# Editing an antibody Fv against a Mytilus oxt-like xylosyltransferase

This site asks a binder to cover greasy and charged groups at once. It is made almost entirely of loops, where a tryptophan, a phenylalanine and a proline lie among aspartates and other polar residues. Burying the rings generally pays, while burying a carboxylate costs its water shell.

The target is an oxt-like xylosyltransferase from Mytilus, possibly just one domain of it: MNPDVSPTAAVSCLIKTCQNGNCVNDSCQCTPNYAGDYCQKAYSLSGCYWNDLPVELIIPLITPQICVDACIKGSYEYAGLRIGYRCKCGTNISDPFQAAMSACDVDCNGDSAYKCGGAQAMSIYHIV

The starting antibody Fv is: VH: EVQLVESGGGLVQPGGSLRLSCAASGFTFSKSLMVWVRQAPGKGLEWVAFITPDGGDGYYADTMKGRFTISRDNSKNTLYLQMNSLRAEDTAVYYCTRFPITPGQKDVWGQGTLVTVSS VL: DIQMTQSPSSLSASVGDRVTITCSASSSINYLYWYQQKPGKSPKPWIYRTSNLESGVPSRFSGSGSGTDFTLTISSLQPEDFATYYCQHKGNNRITFGQGTKVEIK

Co-folded model of the target and the binder:
């Protein structure tokens, strides 16, 4: 039987070193404001923007960290959230037009403790 | 060819009203953030208002608040500025412009329409 | 609200001169935009995101700055550069222009 690395927690967490988090069940559990497979990328809210980003990802029950993590996997430097459920990625914010933070007032579908943009504006995170 | 053409300017008495129009062509108007900017004769540029792509939110300079209303009709590719309670200091050339919010968009400016408020 | 103050308000210069225009913001901003306007014409986008020349803008133009202090520089003034230049910022649901700098023939 070929051992599955994912269900073989002892092997994966034995060799997996998380930079800003802890390995649990063969995956890194990142501290706040870190993401990536090894929690190797910092991210922070750049602000609320009227701008759009070009690449949309379909992810159920989105949160800011989940969207950021998905954009890291696509090698993007920016992650944006809109209307509580849209996750978008991009390499830059072309011609930034920042909105007041009150324009990004819609709760995330995946966790109502966080805001995920607004009806017209996008919460945009920068990934370092 | 991307174009913005303003119309509706003219001579109006103080306290009067005027509605400016801006006809847009050559781009997806309904996905564009639209702006009114004015310039009094011999003076600098002054932002008046902007409106979101779907027309749900308009934002105004403090001096215009309560007197001017920005709106759009995406089915007609037309931007509007309703100006009420006009004053002499509202005399200006009014420019329609598109500010870029998506990759590849560029600033686009119309030629302007003159509004003169004089008794 | 962010105020944009340009300096000087006007200047006279000769062809070939190096010209520097400054724009100061009342608080820190990330990006600044420049527009060129000739009499009787609409403003033209000139420099975007502080230092990037718009298409067709000659390489003698440059933009720089960060925080509150920004500059537009013309390394060797040409006859077609006599115009009024405006700085502009956009953010927090507002758009703000500087008062303009008129560049005139000496």
């Amino acid at each position: 039987m070929n051992p599955d690395v994912s269900p073989t927690a002892a092997v994966s967490c034995l060799i997996k070193t998380c930079q800003n988090g802890n390995c649990v069940n063969d995956s890194c559990q990142c501290t706040p404001n870190y993401a990536g497979d090894y929690c190797q990328k910092a991210y922070s809210l750049s602000g609320c923007y009227w701008n759009d980003l070009p690449v949309e990802l379909i992810i159920p029950l989105i949160t800011p960290q989940i969207c950021v993590d998905a954009c890291i996997k696509g090698s993007y430097e920016y992650a944006g959230l809109r209307i509580g459920y849209r996750c978008k990625c991009g390499t830059n914010i072309s011609d930034p037009f920042q909105a007041a933070m009150s324009a990004c007032d819609v709760d995330c579908n995946g966790d109502s403790a966080y805001k995920c943009g607004g009806a017209q504006a996008m919460s945009i995170y920068h990934i370092v | 060819e991307v174009q913005l053409v303003e119309s509706g300017g003219g001579l109006v008495q103080p306290g009067g009203s005027l509605r400016l129009s801006c006809a847009a062509s050559g781009f997806t108007f309904s996905k564009s953030l639209m702006v009114w900017v004015r310039q009094a004769p011999g003076k600098g540029l002054e932002w008046v208002a902007f409106i979101t792509p779907d027309g749900g939110d308009g934002y105004y300079a403090d001096t215009m608040k309560g007197r001017f209303t920005i709106s759009r009709d995406n089915s007609k590719n037309t931007l509007y500025l309703q100006m009420n309670s006009l004053r002499a200091e509202d005399t200006a050339v009014y420019y329609c412009t598109r500010f870029p919010i998506t990759p590849g968009q560029k600033d686009v400016w119309g030629q302007g329409t003159l509004v003169t408020v004089s008794s | 609200d962010i105020q944009m103050t340009q300096s000087p308000s006007s200047l006279s210069a000769s062809v070939g001169d190096r010209v520097t225009i400054t724009c100061s913001a009342s608080s820190s901003i990330n990006y600044l935009y420049w527009y060129q306007q000739k009499p009787g014409k609409s403003p033209k986008p000139w420099i975007y995101r502080t230092s990037n020349l718009e298409s067709g803008v000659p390489s003698r133009f440059s933009g720089s700055g960060s925080g509150t202090d920004f500059t537009l520089t013309i390394s060797s003034l040409q006859p077609e550069d006599f115009a009024t230049y405006y700085c502009q910022h956009k953010g927090n649901n507002r758009i703000t222009f500087g008062q303009g700098t008129k560049v005139e023939i000496k």

Numbering runs sequentially along each chain rather than by an antibody scheme. Residues marked heavy or light belong to the binder. All structures and binding outcomes here are computed, not measured. Each mutant is compared with the baseline, the best design so far, which is initially the starting Fv.

## Heavy Phe50→Arg

Heavy Phe50, in CDR-H2, lies against target Trp50 and Phe97. Arginine here brings a large predicted loss, and the model cannot place the mutant reliably. Putting a charge where aromatic rings meet is probably too costly.

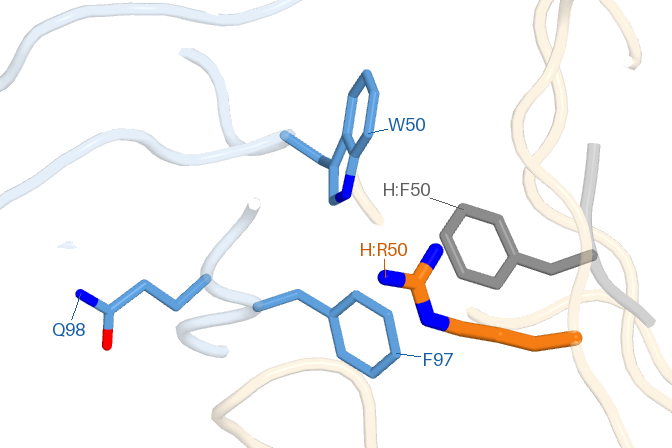
Heavy Phe50→Arg beside target Trp50, Phe97 and Gln98, with the old side chain gray, the new one orange and target residues blue. Only one of the repeated predictions is pictured each time, with dashes for its possible hydrogen bonds; the description keeps to bonds found in a majority of the models.

## Heavy Thr52→Tyr

Heavy Thr52, also in CDR-H2, touches target Trp50 and Gln120. The tyrosine mutant is far less likely to bind, by the model. No dependable pose emerges, but a phenol ring may simply outgrow the threonine's space.

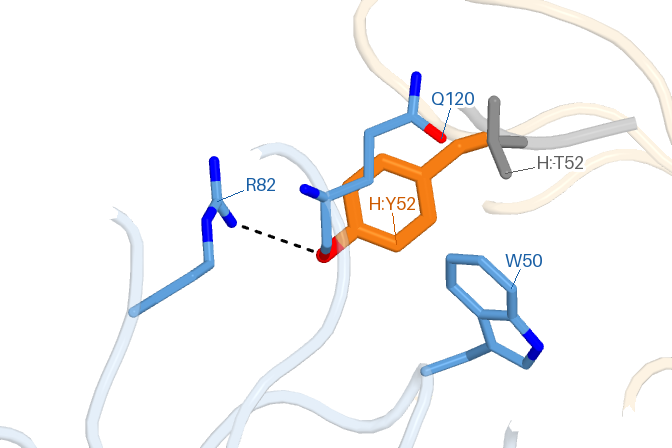
Heavy Thr52→Tyr with target Trp50, Arg82 and Gln120.

## Light Arg49→Lys

Light Arg49, in CDR-L2, rests against target Asp95 and Pro96. Lysine is predicted to be neutral, so arginine stays. The new side chain reaches the same residues, presumably because it too is long, flexible and positive.

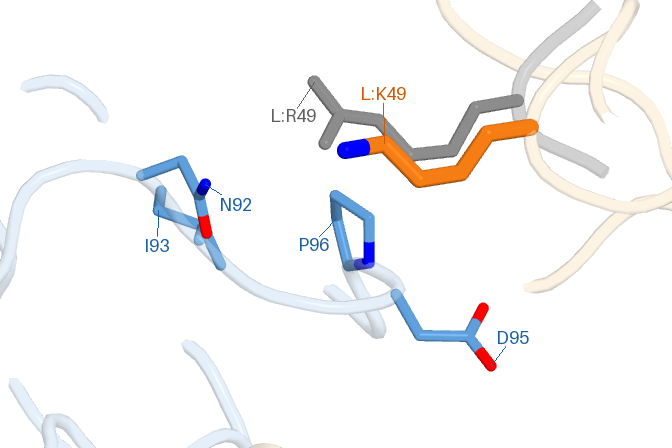
Light Arg49→Lys with target Asn92, Ile93, Asp95 and Pro96.

## Heavy Thr52→Trp

This edit puts an indole in place of the threonine that meets target Trp50 and Gln120. It is predicted to be severely damaging, and the model finds no trustworthy complex. Together with the tyrosine result, this suggests there is little room here.

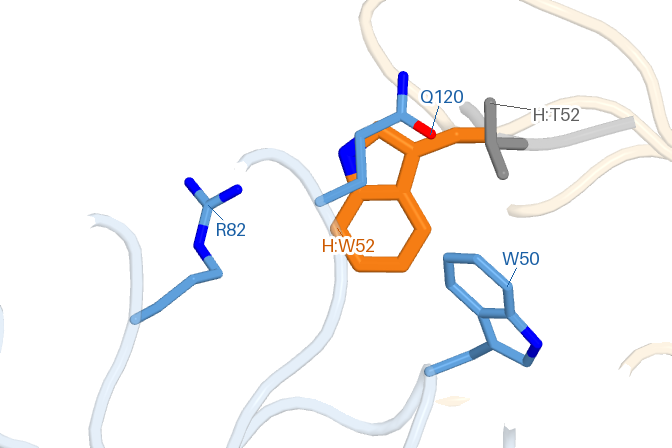
Heavy Thr52→Trp with target Trp50, Arg82 and Gln120.

## Light Tyr31→Met

Light Tyr31, in CDR-L1, leans on target Pro96. Methionine is predicted to be tolerated, without a gain, and is not kept. It still touches the proline, although light Arg49 no longer does. Nonpolar surface seems sufficient here, with or without a ring.

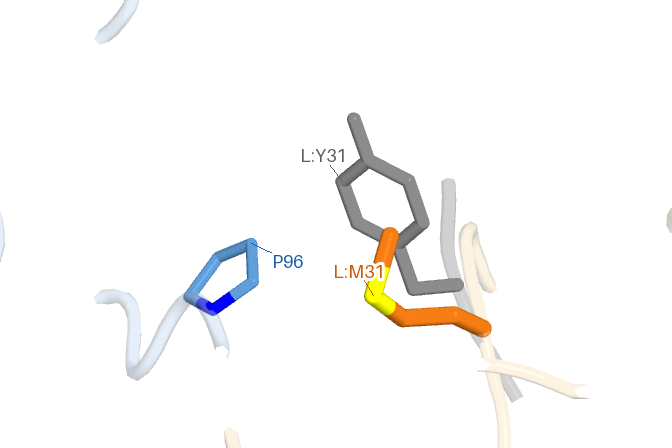
Light Tyr31→Met with target Pro96.

## Light Asn93→Phe

Light Asn93, in CDR-L3, hydrogen-bonds to target Trp50 and the Ala100 backbone, and contacts both residues along with Ala99. Predicted binding is weaker with phenylalanine. The ring still meets target Trp50 and Ala100 but cannot supply the amide's hydrogen bonds, which likely explains the loss.

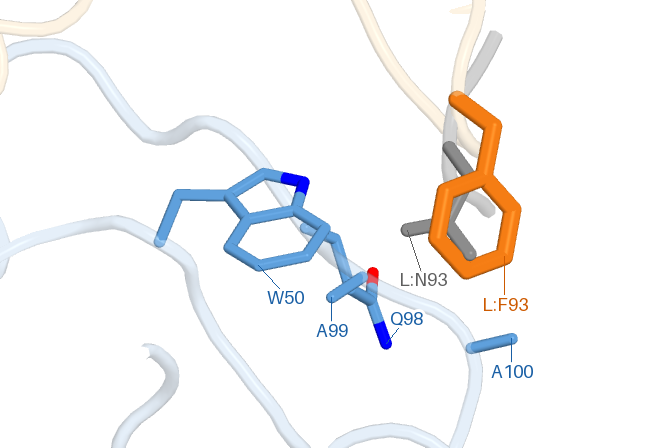
Light Asn93→Phe with target Trp50, Gln98, Ala99 and Ala100.

## Light Gly91→Pro

Light Gly91, in CDR-L3, only grazes target Phe97 and Gln98. Proline is predicted to be deleterious. It just brushes target Gln98, and light Tyr33 loses its hydrogen bond to target Asp95. The loop may need a backbone shape that glycine allows and proline forbids.

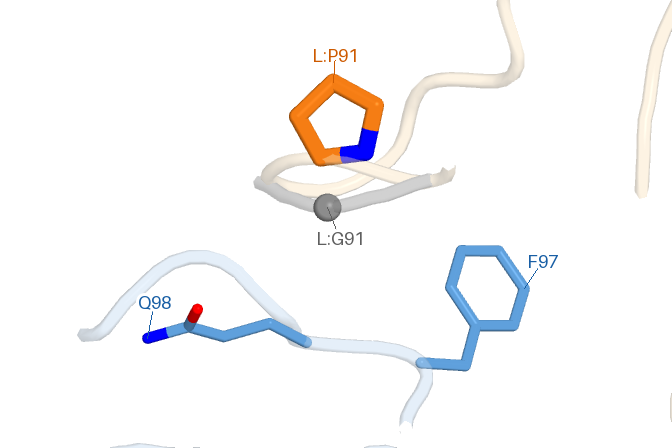
Light Gly91→Pro with target Phe97 and Gln98.

## Heavy Asp54→Trp

Heavy Asp54, in CDR-H2, touches and hydrogen-bonds to target Gln120. Tryptophan gives a predicted gain, and this mutant becomes the baseline.

The indole spreads across target Asp52, Arg82 and Gln120. Broader coverage, perhaps helped by removing a negative charge near target Asp52, appears to outweigh the old hydrogen bond. There is a price at target Trp50, which loses its contact with heavy Ile101 and its hydrogen bond to light Asn93.

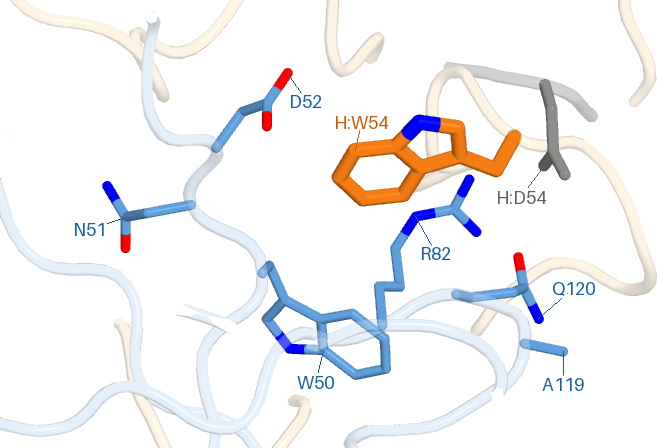
Heavy Asp54→Trp with target Asp52, Arg82 and Gln120, the old binder laid onto the new pose.

## Heavy Trp54→Glu

Glutamate replaces the indole covering target Asp52, Arg82 and Gln120. This mutant is less likely to bind, by the model, so tryptophan stays. Glutamate does form a salt bridge with target Arg82, and light Asn93 regains its hydrogen bond to target Trp50. An exposed ion pair, competing with water, is probably worth less than the ring's broad contact.

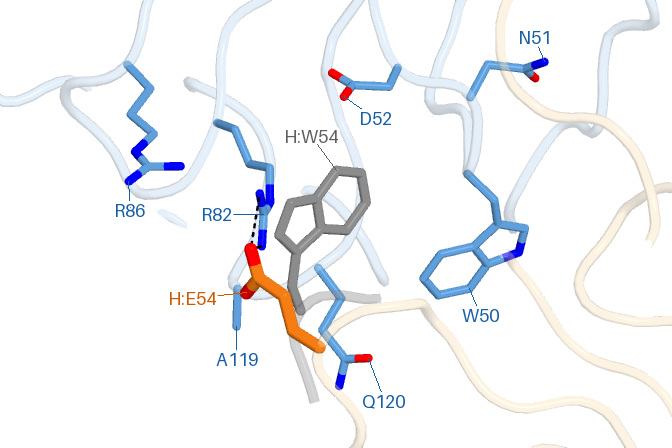
Heavy Trp54→Glu with target Asp52, Arg82 and Gln120.

## Heavy Leu33→Gly

Heavy Leu33, in CDR-H1, fits against target Trp50 and Phe97. Predicted binding is much weaker with glycine, which makes no lasting target contact. Heavy Phe99 now reaches target Phe97, while heavy Ile101 leaves target Asn51. Removing the leucine likely opens a hole in the hydrophobic center of the interface.

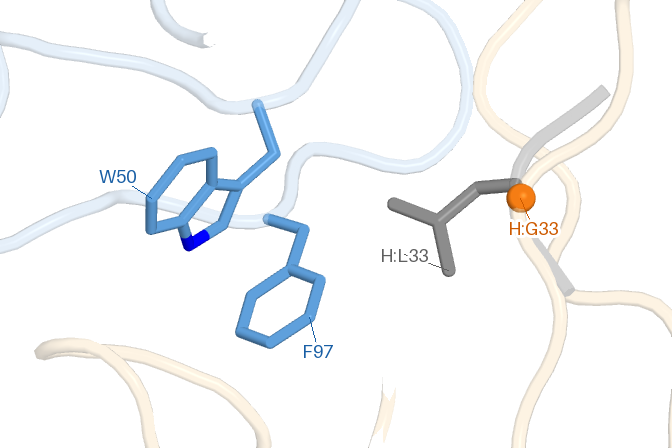
Heavy Leu33→Gly with target Trp50 and Phe97.

## Light Tyr33→Lys

Light Tyr33, in CDR-L1, lies against target Asp95 and hydrogen-bonds to it. The edit is predicted to be advantageous and joins heavy Trp54 in the baseline.

Lysine keeps the contact and makes a salt bridge, plausibly a better match for a carboxylate at the interface than a neutral hydroxyl. Other contacts shift too. Heavy Pro53 gains a backbone hydrogen bond to target Gln120, heavy Ile101 returns to target Trp50, and light Tyr48 meets target Ser94. Meanwhile, heavy Thr52 and Trp54 let go of target Gln120, and the indole also leaves target Arg82.

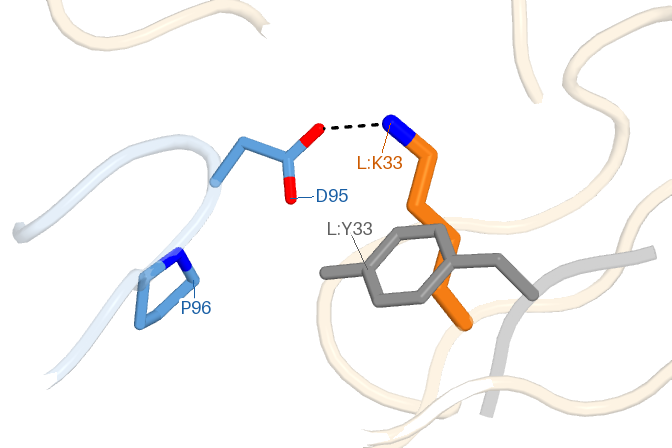
Light Tyr33→Lys with target Asp95 and Pro96.

## Light Arg49→Ile

In this baseline, light Arg49 touches target Asn92 and Pro96 and hydrogen-bonds to the backbone of target Ile93 and Ser94. Isoleucine is predicted to be strongly deleterious, and the mutant's placement is uncertain. Since lysine was tolerated earlier, the position probably needs reach and a positive, hydrogen-donating tip, and isoleucine has neither.

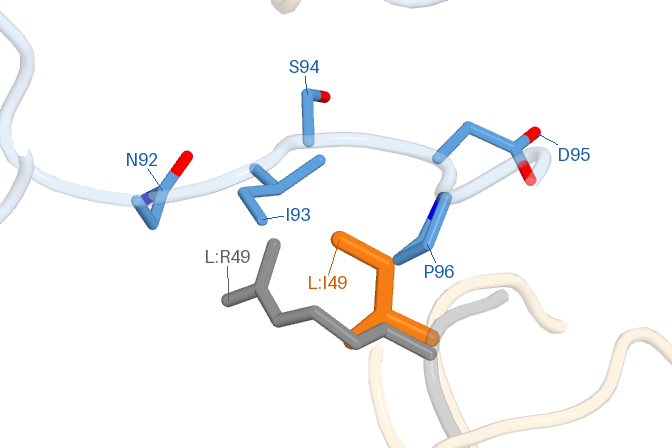
Light Arg49→Ile with target Asn92, Ile93, Ser94 and Pro96, the mutant laid onto the baseline's pose.

## Heavy Thr102→His

Heavy Thr102, in CDR-H3, makes only glancing contact with target Asp52. Predicted binding is essentially unchanged with histidine, and threonine is retained. Histidine engages the aspartate just as faintly, suggesting that this side chain contributes little.

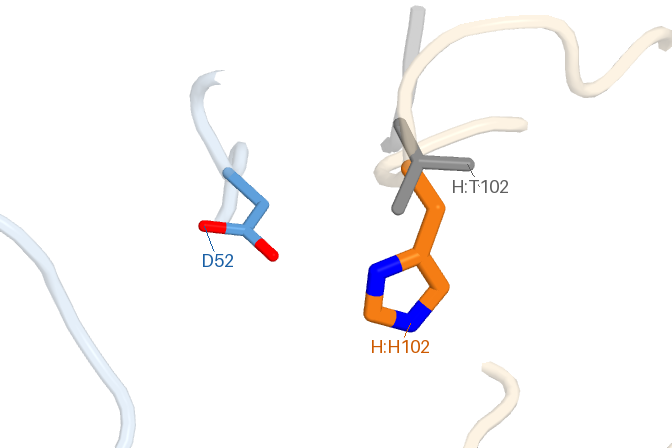
Heavy Thr102→His with target Asp52.

## Light Lys90→Tyr

Light Lys90, in CDR-L3, touches target Phe97 and, in this baseline, forms a salt bridge with target Asp95. Tyrosine produces a large predicted loss.

The ring contacts target Asp95, Pro96 and Phe97, and heavy Phe99 and Trp54 pick up contacts too. However, the salt bridge from this position is gone, light Lys33 no longer lies snugly against target Asp95, and heavy Pro53 loses its hydrogen bond. The bulky ring may crowd the aspartate's surroundings.

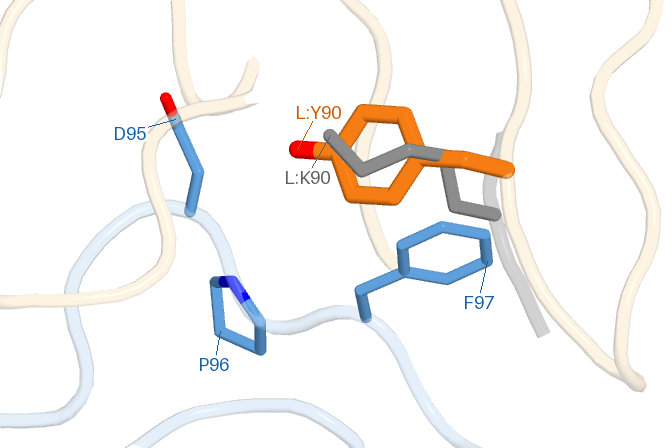
Light Lys90→Tyr with target Asp95, Pro96 and Phe97.

## Light Lys90→Pro

Proline replaces the same lysine, which pairs with target Asp95 and touches target Phe97. This edit is predicted to be beneficial and is carried into the baseline.

Proline keeps only the Phe97 contact, so losing the salt bridge cannot by itself explain the tyrosine result. With light Lys33 already serving the aspartate, a compact nonpolar residue may fit better and could steady the loop. Heavy Thr52 and Trp54 return to target Gln120, and the indole regains target Arg82. In exchange, heavy Pro53 loses its hydrogen bond, heavy Ile101 leaves target Trp50, and heavy Pro103 leaves target Pro54.

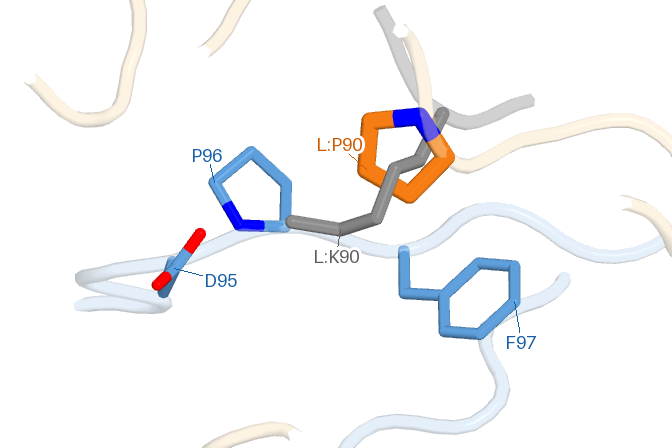
Light Lys90→Pro with target Asp95, Pro96 and Phe97.

## Heavy Trp54→Glu alongside light Lys33 and Pro90

Heavy Trp54 once more covers target Asp52, Arg82 and Gln120. In this background glutamate is predicted to be very damaging, so the baseline stands. The salt bridge to target Arg82 and the hydrogen bond from light Asn93 to target Trp50 appear as before. Lost coverage is again the likely cause, though the contacts do not explain why the penalty is larger.

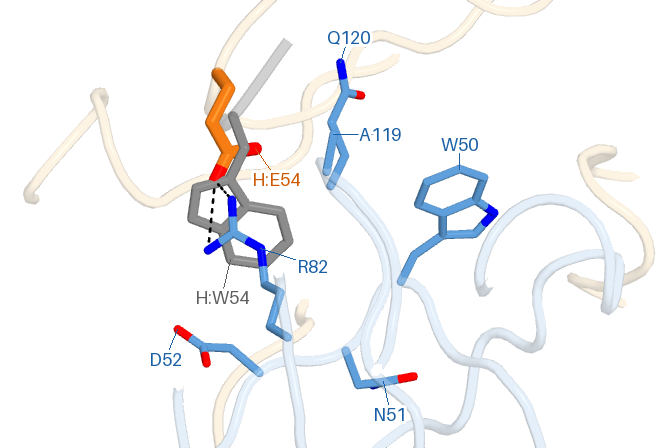
Heavy Trp54→Glu in the later baseline, with target Asp52, Arg82 and Gln120.

## The final design

The best design carries heavy Asp54→Trp, light Tyr33→Lys and light Lys90→Pro. It is far more likely to bind than the starting Fv, by the model, and its interface is predicted with confidence.

Its sequence is: VH: EVQLVESGGGLVQPGGSLRLSCAASGFTFSKSLMVWVRQAPGKGLEWVAFITPWGGDGYYADTMKGRFTISRDNSKNTLYLQMNSLRAEDTAVYYCTRFPITPGQKDVWGQGTLVTVSS VL: DIQMTQSPSSLSASVGDRVTITCSASSSINYLKWYQQKPGKSPKPWIYRTSNLESGVPSRFSGSGSGTDFTLTISSLQPEDFATYYCQHPGNNRITFGQGTKVEIK

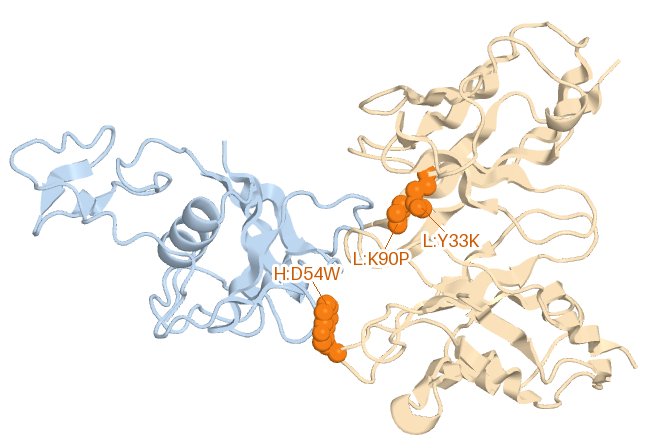
The whole final complex, with the target pale blue, the binder pale orange and the side chains that differ from the start as orange spheres.

## What this target wants from a binder

The predictions favor hydrophobic cover for target Trp50 and Phe97. Heavy Leu33 and Phe50 provide it, helped by heavy Tyr59 and Phe99 and light Pro90 and Ile95. Nearby, they favor a small residue at heavy 52 and a broad aromatic at heavy 54, spanning target Asp52, Arg82 and Gln120.

Around target Ser94 to Pro96, the model prefers lysine at light 33 to pair with target Asp95, and a long positive side chain at light 49. Heavy Asp107 and light Glu54 remain close to that aspartate despite sharing its charge, and neither is tested. In CDR-L3, the preferred residues are compact proline at light 90, glycine at light 91 and a hydrogen-bonding amide at light 93. Light 31 and heavy 102 each accept the one substitute tried.

The predictions argue against a charge or cavity in the hydrophobic center, large rings at heavy 52 or light 90, and an acid at heavy 54. They also disfavor proline at light 91 and nonpolar replacements at light 49 or 93.